# Mutations in a minibinder against a Parashewanella N-acetyltransferase

The target is an N-acetyltransferase from Parashewanella.

Target sequence: MPDLMYREAKTQDWNFINLLNVNELKEHLNALWPYQNDRDQLSRIKRSKFYQCHSKIITYQDVDIGYISMKNTDTELVIEEFVLWYDDDEDEIATSVIEQLIIEPLTSGAQVISKARLNHPQIEVYERLGFRRYLETENRVYLRKII

Starting binder: RKMFQSMTPEELRQWLANLEQFLRENGALESEENREKFERFKEEFWRAYQSGASDRELMRMLQDLLRSL

The two are predicted to dock like this:
């Protein structure tokens, strides 16, 4: 994907990230905007993660289309958030992002953890990239890949 | 699958109303300056949508607004 670019997320990107997360929740639930209390709780949780993680803005054809937040532990890389707003080539874009930012930079033997809402389309992207489900809760699927 | 241009005019009107409420709840529209920016954005966004602007152009307009608030 030659038009795919990344930059470090900064404080001024927060309004965009916040709106991305609310819009994704609306689309996932196939519903009206979430109630204000739910939006406020979501915003607080996502803002905390944004500041605790290494977050990047994802740009496609000079338009910001999403973000990814990653966190290293002693033993693994965890993809804490991965949200895209662009639908046309979404699977190809998602695949390229994970290949370029996660898989290609890591050394052989490194472990990567990802997570997604139950039935989220991203699960299939992760599985095609060699991630395997290892835990499923009522609301989430957790996946793992050894590089 | 298109984001804004796949919306009917009624769906876009609702989406803009939801955006306004979201921004108010997050404190982004407390100043008169920001309220004026948002009203101008709505007029320009609506005109661009009606003129057939691409989803990429519309998303850029949204991002410019959000960065200015």
């Amino acid at each position: 994907m030659p038009d795919l670019m990344y930059r470090e997320a900064k404080t001024q990107d927060w309004n965009f990230i916040n709106l991305l997360n609310v819009n994704e929740l609306k689309e996932h639930l196939n519903a009206l905007w979430p109630y204000q209390n739910d939006r406020d709780q979501l915003s607080r949780i996502k803002r905390s993660k944004f500041y605790q993680c290494h977050s990047k803005i994802i740009t496609y054809q000079d338009v910001d289309i999403g973000y990814i937040s990653m966190k290293n532990t002693d033993t693994e890389l965890v993809i804490e958030e991965f949200v895209l707003w662009y639908d046309d080539d979404e699977d190809e874009i998602a695949t390229s992002v994970i290949e370029q930012l996660i898989i290609e930079p890591l050394t052989s033997g490194a472990q990567v953890i990802s997570k997604a809402r139950l039935n989220h389309p991203q699960i299939e992207v992760y599985e095609r990239l060699g991630f395997r489900r290892y835990l499923e809760t009522e609301n989430r699927v957790y996946l793992r890949k050894i590089i | 699958r298109k984001m804004f241009q796949s919306m009917t005019p009624e769906e876009l009107r609702q989406w803009l109303a939801n955006l306004e409420q979201f921004l108010r709840e997050n404190g982004a529209l407390e100043s008169e300056e920001n309220r004026e920016k948002f009203e101008r954005f709505k007029e320009e966004f609506w005109r661009a949508y009606q003129s057939g602007a691409s989803d990429r152009e519309l998303m850029r307009m949204l991002q410019d607004l959000l960065r200015s608030l």

All structures and binding effects described here are computational predictions, not measurements.

Round 1. Variant R1M with F22M shows a predicted gain in affinity. In the binder's N-terminal loop, Met1 packs against target Tyr86, replacing arginine's salt bridge to Glu90 and backbone hydrogen bond to Asp88. On helix 1, Met22 keeps phenylalanine's contacts with target Leu19 and Val22 but leaves target Asn18. Flexible nonpolar side chains may fit these surfaces better, though neither mutation is tested alone. The pair becomes the baseline.

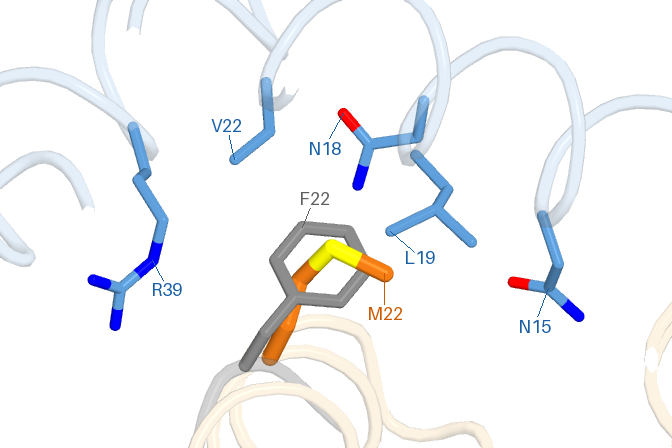
F22M near target Asn18, Leu19 and Val22, with the old side chain gray, the new one orange and target residues blue. Here and below, any dashes link polar atoms that lie close in one sampled model; the text follows the consensus of the predictions, so the two can differ.

Round 2. When introduced together, L23M and E25K impair predicted binding. On helix 1, Met23 packs against target Asn15, which leucine only grazed. Lys25 forms a salt bridge with target Asp40, but gives up glutamate's bridge to Arg39 and hydrogen bond to Gln36. Placing a positive charge near Arg39 may cost more than the new pairing returns. Neither mutation is kept.

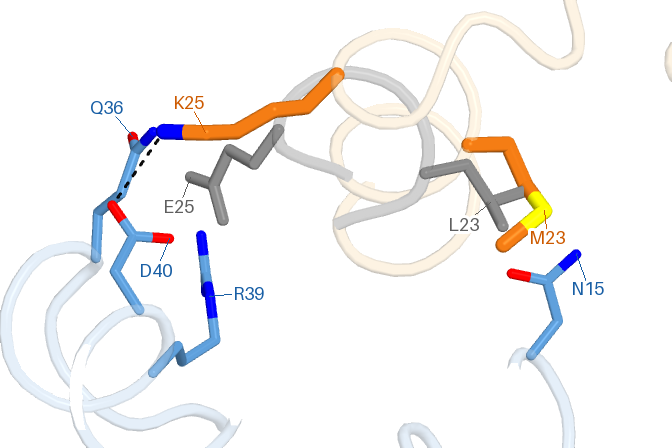
E25K and L23M with target Asn15, Gln36, Arg39 and Asp40.

Round 3. The R60E variant is predicted to bind far less avidly than the baseline. Arg60, on binder helix 3, only brushes target Gln61, Asp62 and Val63, yet with glutamate there the binder has no reliable placement on the target. Repulsion from Asp62 and nearby Asp64 is a plausible cause. Arg60 stays.

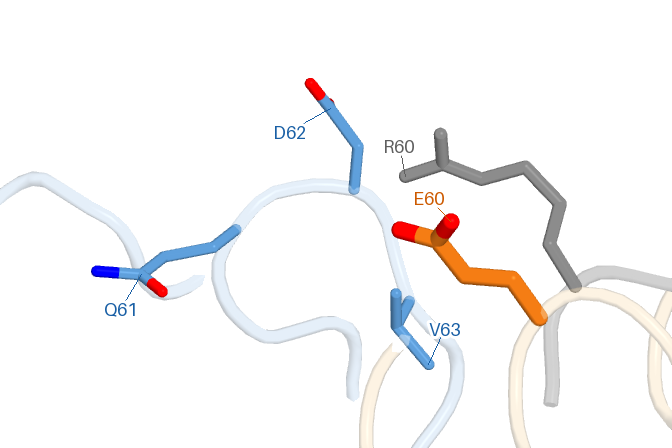
R60E beside target Gln61, Asp62 and Val63.

Round 4. With Q63N on the binder, predicted affinity increases. The shorter amide keeps the packing against target Asp64 and the hydrogen bond to its backbone. It no longer reaches target Phe16, which binder Met59 now contacts. Asparagine may therefore supply the same polar anchor while letting helix 3 sit more snugly. Q63N joins the baseline.

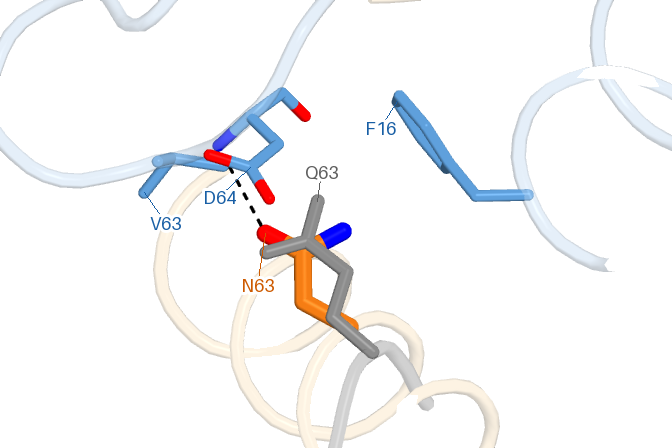
Q63N with target Phe16, Val63 and Asp64.

Round 5. Adding N63A and L69E is expected to make binding much weaker. Alanine cannot make the side-chain hydrogen bond to the backbone of target Asp64, and binder Met59 loses target Phe16 and Val63. At the binder's C-terminus, Glu69 makes no stable contact where leucine grazed target Asn15. The missing anchor is the more evident explanation, but the added charge may contribute. Both are dropped.

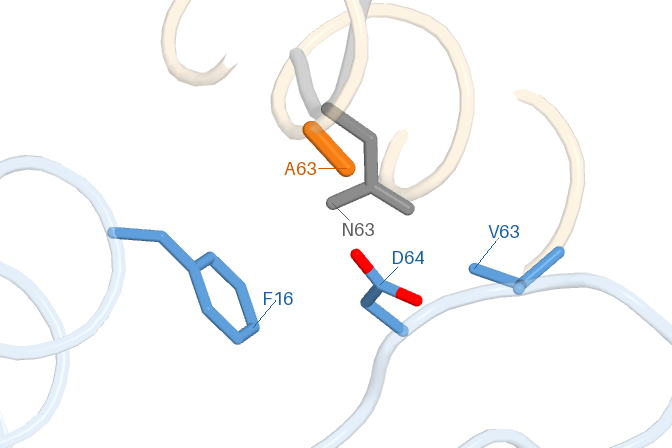
N63A beside target Phe16, Val63 and Asp64.

Round 6. Variant M3S with L62E shows a predicted loss in affinity. Ser3, in the N-terminal loop, hardly reaches target Asp87, against which methionine packed. On helix 3, Leu62 spans target Leu19 and Trp85, whereas glutamate retains only Leu19. A carboxylate on this hydrophobic surface is probably costly to shield from water, although the effects of the mutations are not separated. The baseline stands.

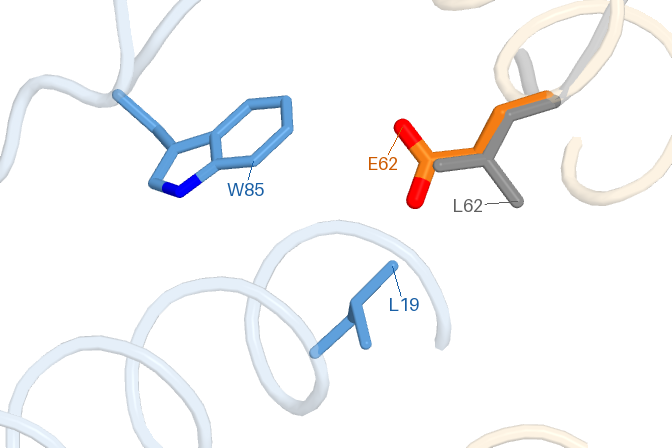
L62E with target Leu19 and Trp85.

Round 7. Introduced together, E25A and M59F severely impair predicted binding. Ala25 gives up the contacts with target Gln36 and Arg39. On helix 3, Phe59 still packs against target Val63 and Trp85 but exchanges Phe16 for Ile65, and binder Arg60 loses its hydrogen bond to the Asp62 backbone. The lost salt bridge, a rigid ring unsettling the helix, or both could be responsible. Neither is retained.

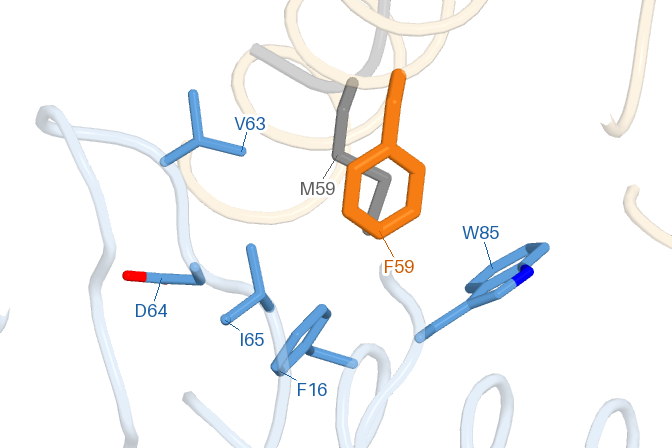
M59F among target Phe16, Val63, Ile65 and Trp85.

Round 8. The N18E variant is predicted to bind about as well as the baseline. Binder position 18, on helix 1, packs against target Trp33 as either asparagine or glutamate. This contact appears not to depend on the particular polar end group. The binder keeps Asn18.

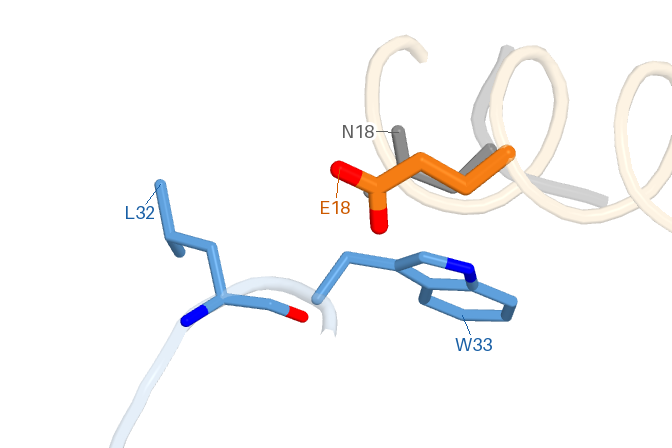
N18E next to target Leu32 and Trp33.

Round 9. With F4E and R67L on the binder, predicted affinity falls sharply, and no dependable complex emerges. In the baseline, Phe4 in the N-terminal loop packs against target Trp85, and Arg67 on helix 3 pairs with target Asp64 despite lying near target Arg7. The mutations remove an aromatic contact and a salt bridge at once, so either may explain the result. Both are discarded.

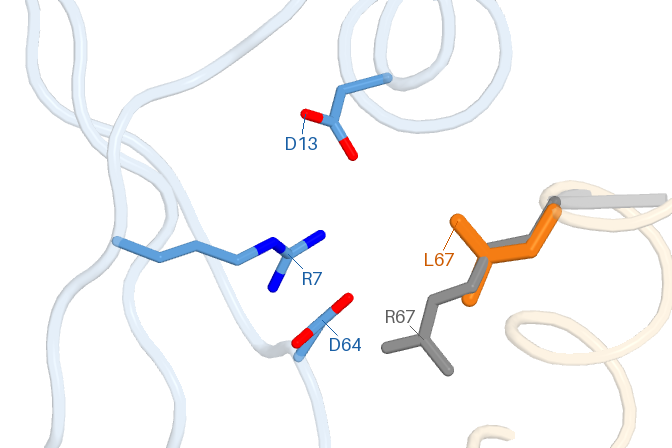
R67L, with the variant laid onto the earlier design's pose, near target Arg7, Asp13 and Asp64.

Round 10. Adding W15F is expected to leave binding essentially unchanged. Trp15, on binder helix 1, touches target Leu19, Trp33 and Trp85, while phenylalanine keeps only Trp85. A smaller aromatic ring apparently suffices, which suggests that the full reach of the indole is dispensable. Trp15 remains in the baseline.

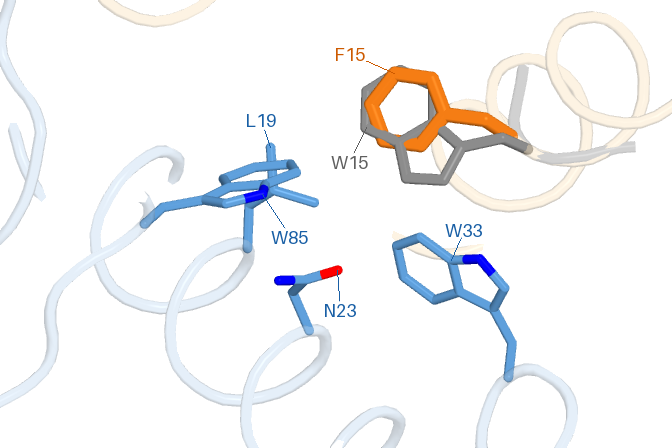
W15F with target Leu19, Trp33 and Trp85.

Round 11. Variant E25D with N63Q shows a large predicted loss in affinity. Asp25 hydrogen-bonds to target Gln36 but loses the Arg39 salt bridge, presumably for lack of length, while staying near the like-charged Asp40. Gln63 keeps the hydrogen bond to the target Asp64 backbone, but binder Met59 again loses Phe16. Since N63Q reverses the gain of round 4, it probably accounts for part of the loss. Neither is kept.

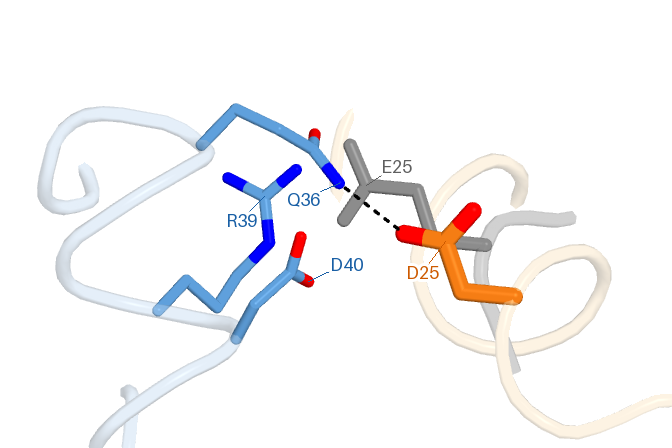
E25D with target Gln36, Arg39 and Asp40.

Round 12. When introduced together, M1T and L23T have no clear effect on predicted binding. Thr1 keeps target Trp85 and exchanges Tyr86 for packing against Glu27 and a hydrogen bond to Glu90. Thr23 loses leucine's faint contact with target Asn15. The binder's N-terminus seems able to settle in more than one way, although offsetting effects cannot be excluded. The baseline is unchanged.

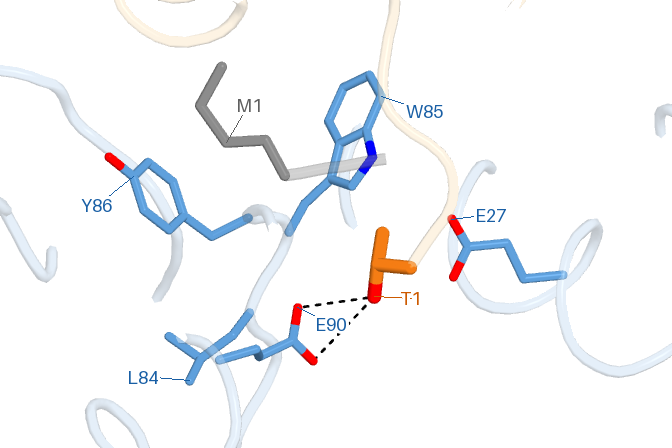
M1T, with the old binder laid onto the new pose, near target Glu27, Trp85, Tyr86 and Glu90.

Round 13. The variant carrying R60K and L69V is predicted to bind more avidly than the baseline. Lys60 preserves the positive charge and the hydrogen bond to the target Asp62 backbone, while Val69, like leucine, only skims target Asn15. Nearby, binder Leu66 gains a backbone hydrogen bond to Asn15, and binder Arg56 shifts its hydrogen bond to the backbone of target Gln61. Helix 3 may be seated better, but the contacts do not reveal which mutation helps. Both enter the baseline.

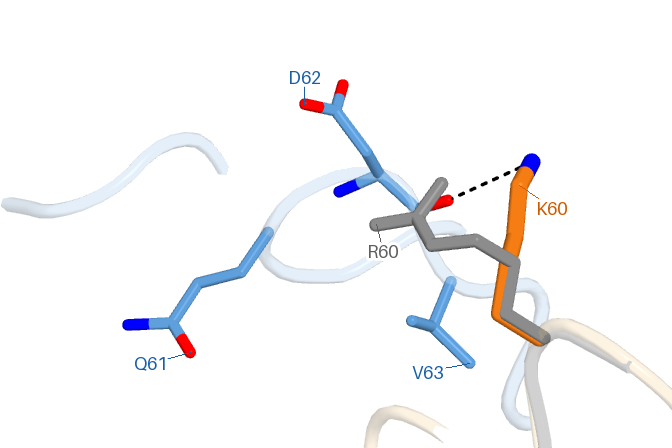
R60K beside target Gln61, Asp62 and Val63.

Round 14. With E25H on the binder, predicted affinity decreases. Histidine packs against target Asp40 and hydrogen-bonds to it, but abandons Gln36 and Arg39. This single mutation isolates position 25. Like lysine, alanine and aspartate before it, histidine lacks the Arg39 salt bridge, which suggests that the bridge is worth more than relief from Asp40 repulsion. Glu25 stays.

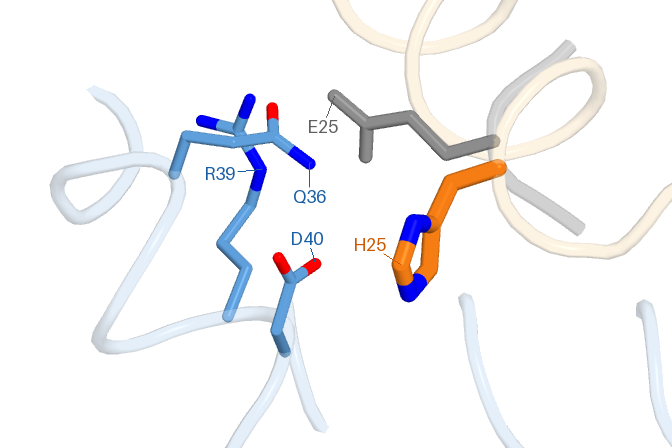
E25H with target Gln36, Arg39 and Asp40.

Round 15. Adding A28Y and L66W is expected to weaken binding greatly. Tyr28, in the loop after helix 1, finds no lasting target contact. On helix 3, Trp66 still packs against target Asn15 and Phe16, but the backbone hydrogen bond to Asn15 disappears, as does that from binder Lys60 to the Asp62 backbone. The bulky indole may displace the helix, though an effect of Tyr28 is possible. Both are dropped.

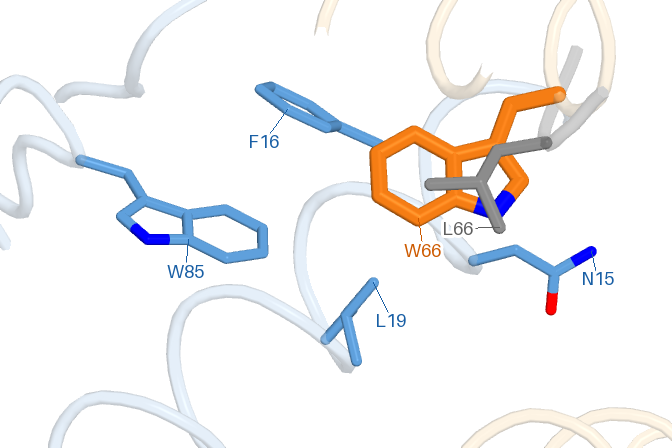
L66W among target Asn15, Phe16, Leu19 and Trp85.

Round 16. Variant W15F with L66R shows a large predicted loss in affinity. Arg66 keeps target Phe16 but leaves Asn15, forming salt bridges with Asp13 and Asp64 close to the like-charged Arg7. The binder shifts: Phe15 touches only target Leu19, and helix 1 loses its packing against Trp33 and Gln36. As W15F alone was neutral in round 10, L66R is the likelier cause, perhaps by drawing the binder out of position. Neither is retained.

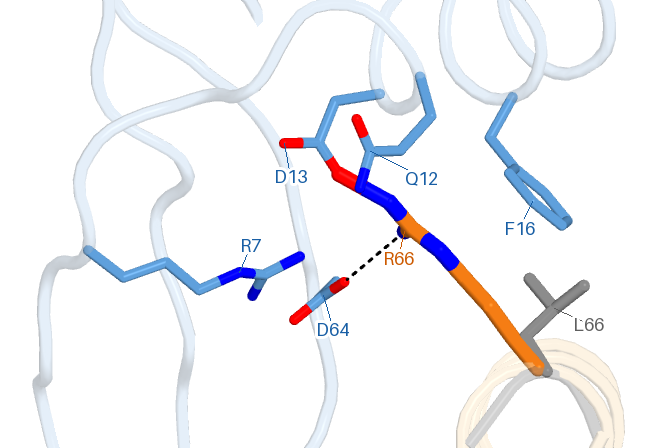
L66R, with the old binder laid onto the new pose, near target Arg7, Asp13, Phe16 and Asp64.

Round 17. When introduced into this binder, F45L has no appreciable effect on predicted binding. Position 45 lies on helix 2, and neither side chain makes a stable contact with the target. Contacts elsewhere rearrange, including those of the N-terminal loop, without evident net consequence. Phe45 stays.

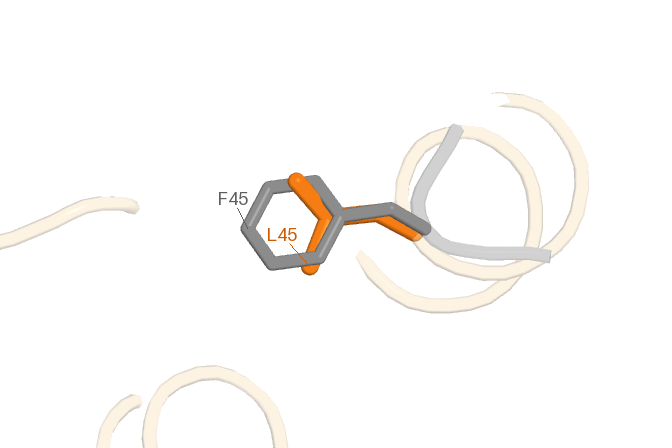
F45L, with no target residue close enough to be drawn.

Round 18. The W15F variant, now made alone on the current baseline, is predicted to bind about as well as that baseline. Phe15 retains target Leu19 and Trp85 and loses Trp33. This agrees with round 10 and supports attributing the loss in round 16 to L66R, alone or in combination. Trp15 is kept.

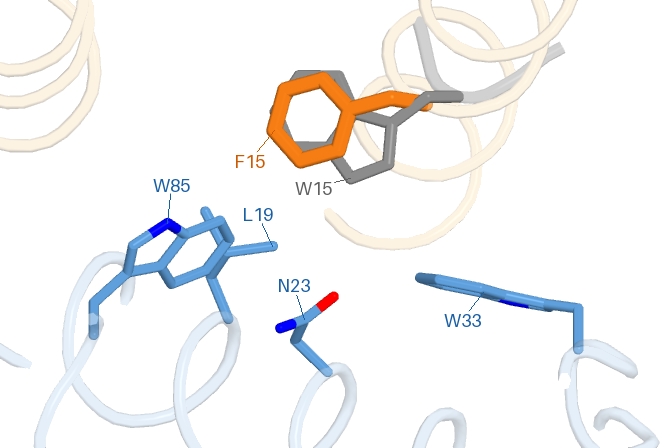
W15F beside target Leu19, Trp33 and Trp85.

Round 19. With E36Q on the binder, predicted affinity roughly matches the baseline. Neither glutamate nor glutamine at this helix 2 position holds a target contact, so removing the charge would be expected to matter little. The mutation is not adopted.

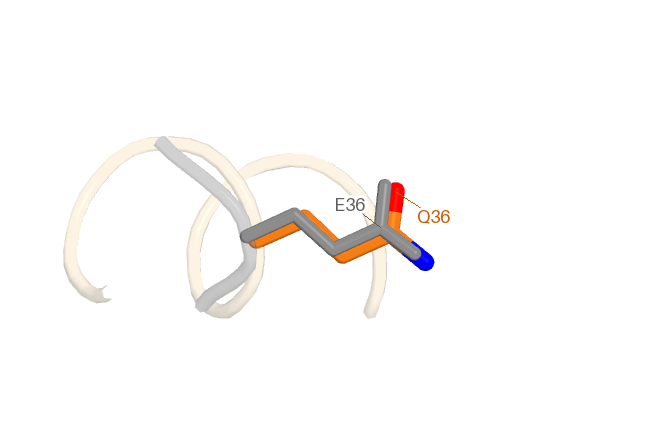
E36Q, with no target residue near enough to be shown.

The best design is the baseline from round 13. It carries R1M, F22M, R60K, Q63N and L69V, has a confidently modelled interface, and is predicted to bind far better than the starting binder.

Final binder: MKMFQSMTPEELRQWLANLEQMLRENGALESEENREKFERFKEEFWRAYQSGASDRELMKMLNDLLRSV

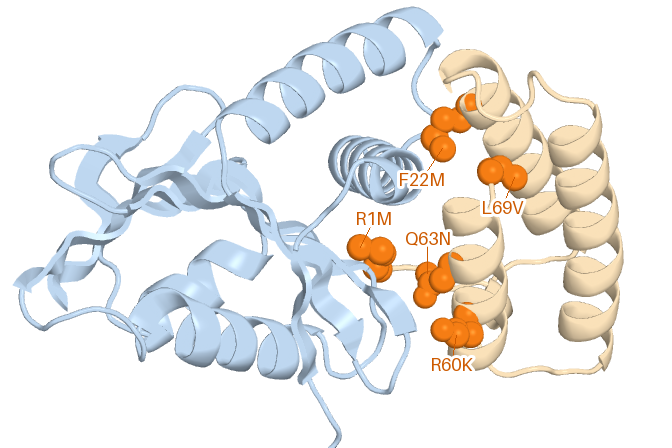
The whole final complex, with the target pale blue, the binder pale orange and side chains that differ from the start as orange spheres.

Against this target, the predictions favor nonpolar coverage of the surface formed by Phe16, Leu19, Val22, Val63 and Trp85. Binder Phe4, Trp15, Met22, Met59, Leu62 and Leu66 supply it, with Met1 and Met3 also resting on Trp85. Position 15 accepts either tryptophan or phenylalanine. Medium-sized aliphatic side chains are favored at 59, 62 and 66, where variants with rings or charges fare worse, although each includes a second mutation.

Around that surface, the predictions favor polar side chains of specific length and charge. Binder position 25 prefers glutamate, which reaches target Arg39. Position 60 prefers a positive residue beside target Asp62, and position 63 prefers asparagine for the hydrogen bond to the Asp64 backbone. Arg67, paired with Asp64, is best retained, though its role is not isolated. Binder positions 18, 36 and 45 tolerate the substitutions tried. The changes to avoid are an acid at 60, loss of the Arg39 salt bridge, and charge or extra bulk on the hydrophobic face of helix 3, even when the new side chain forms contacts of its own.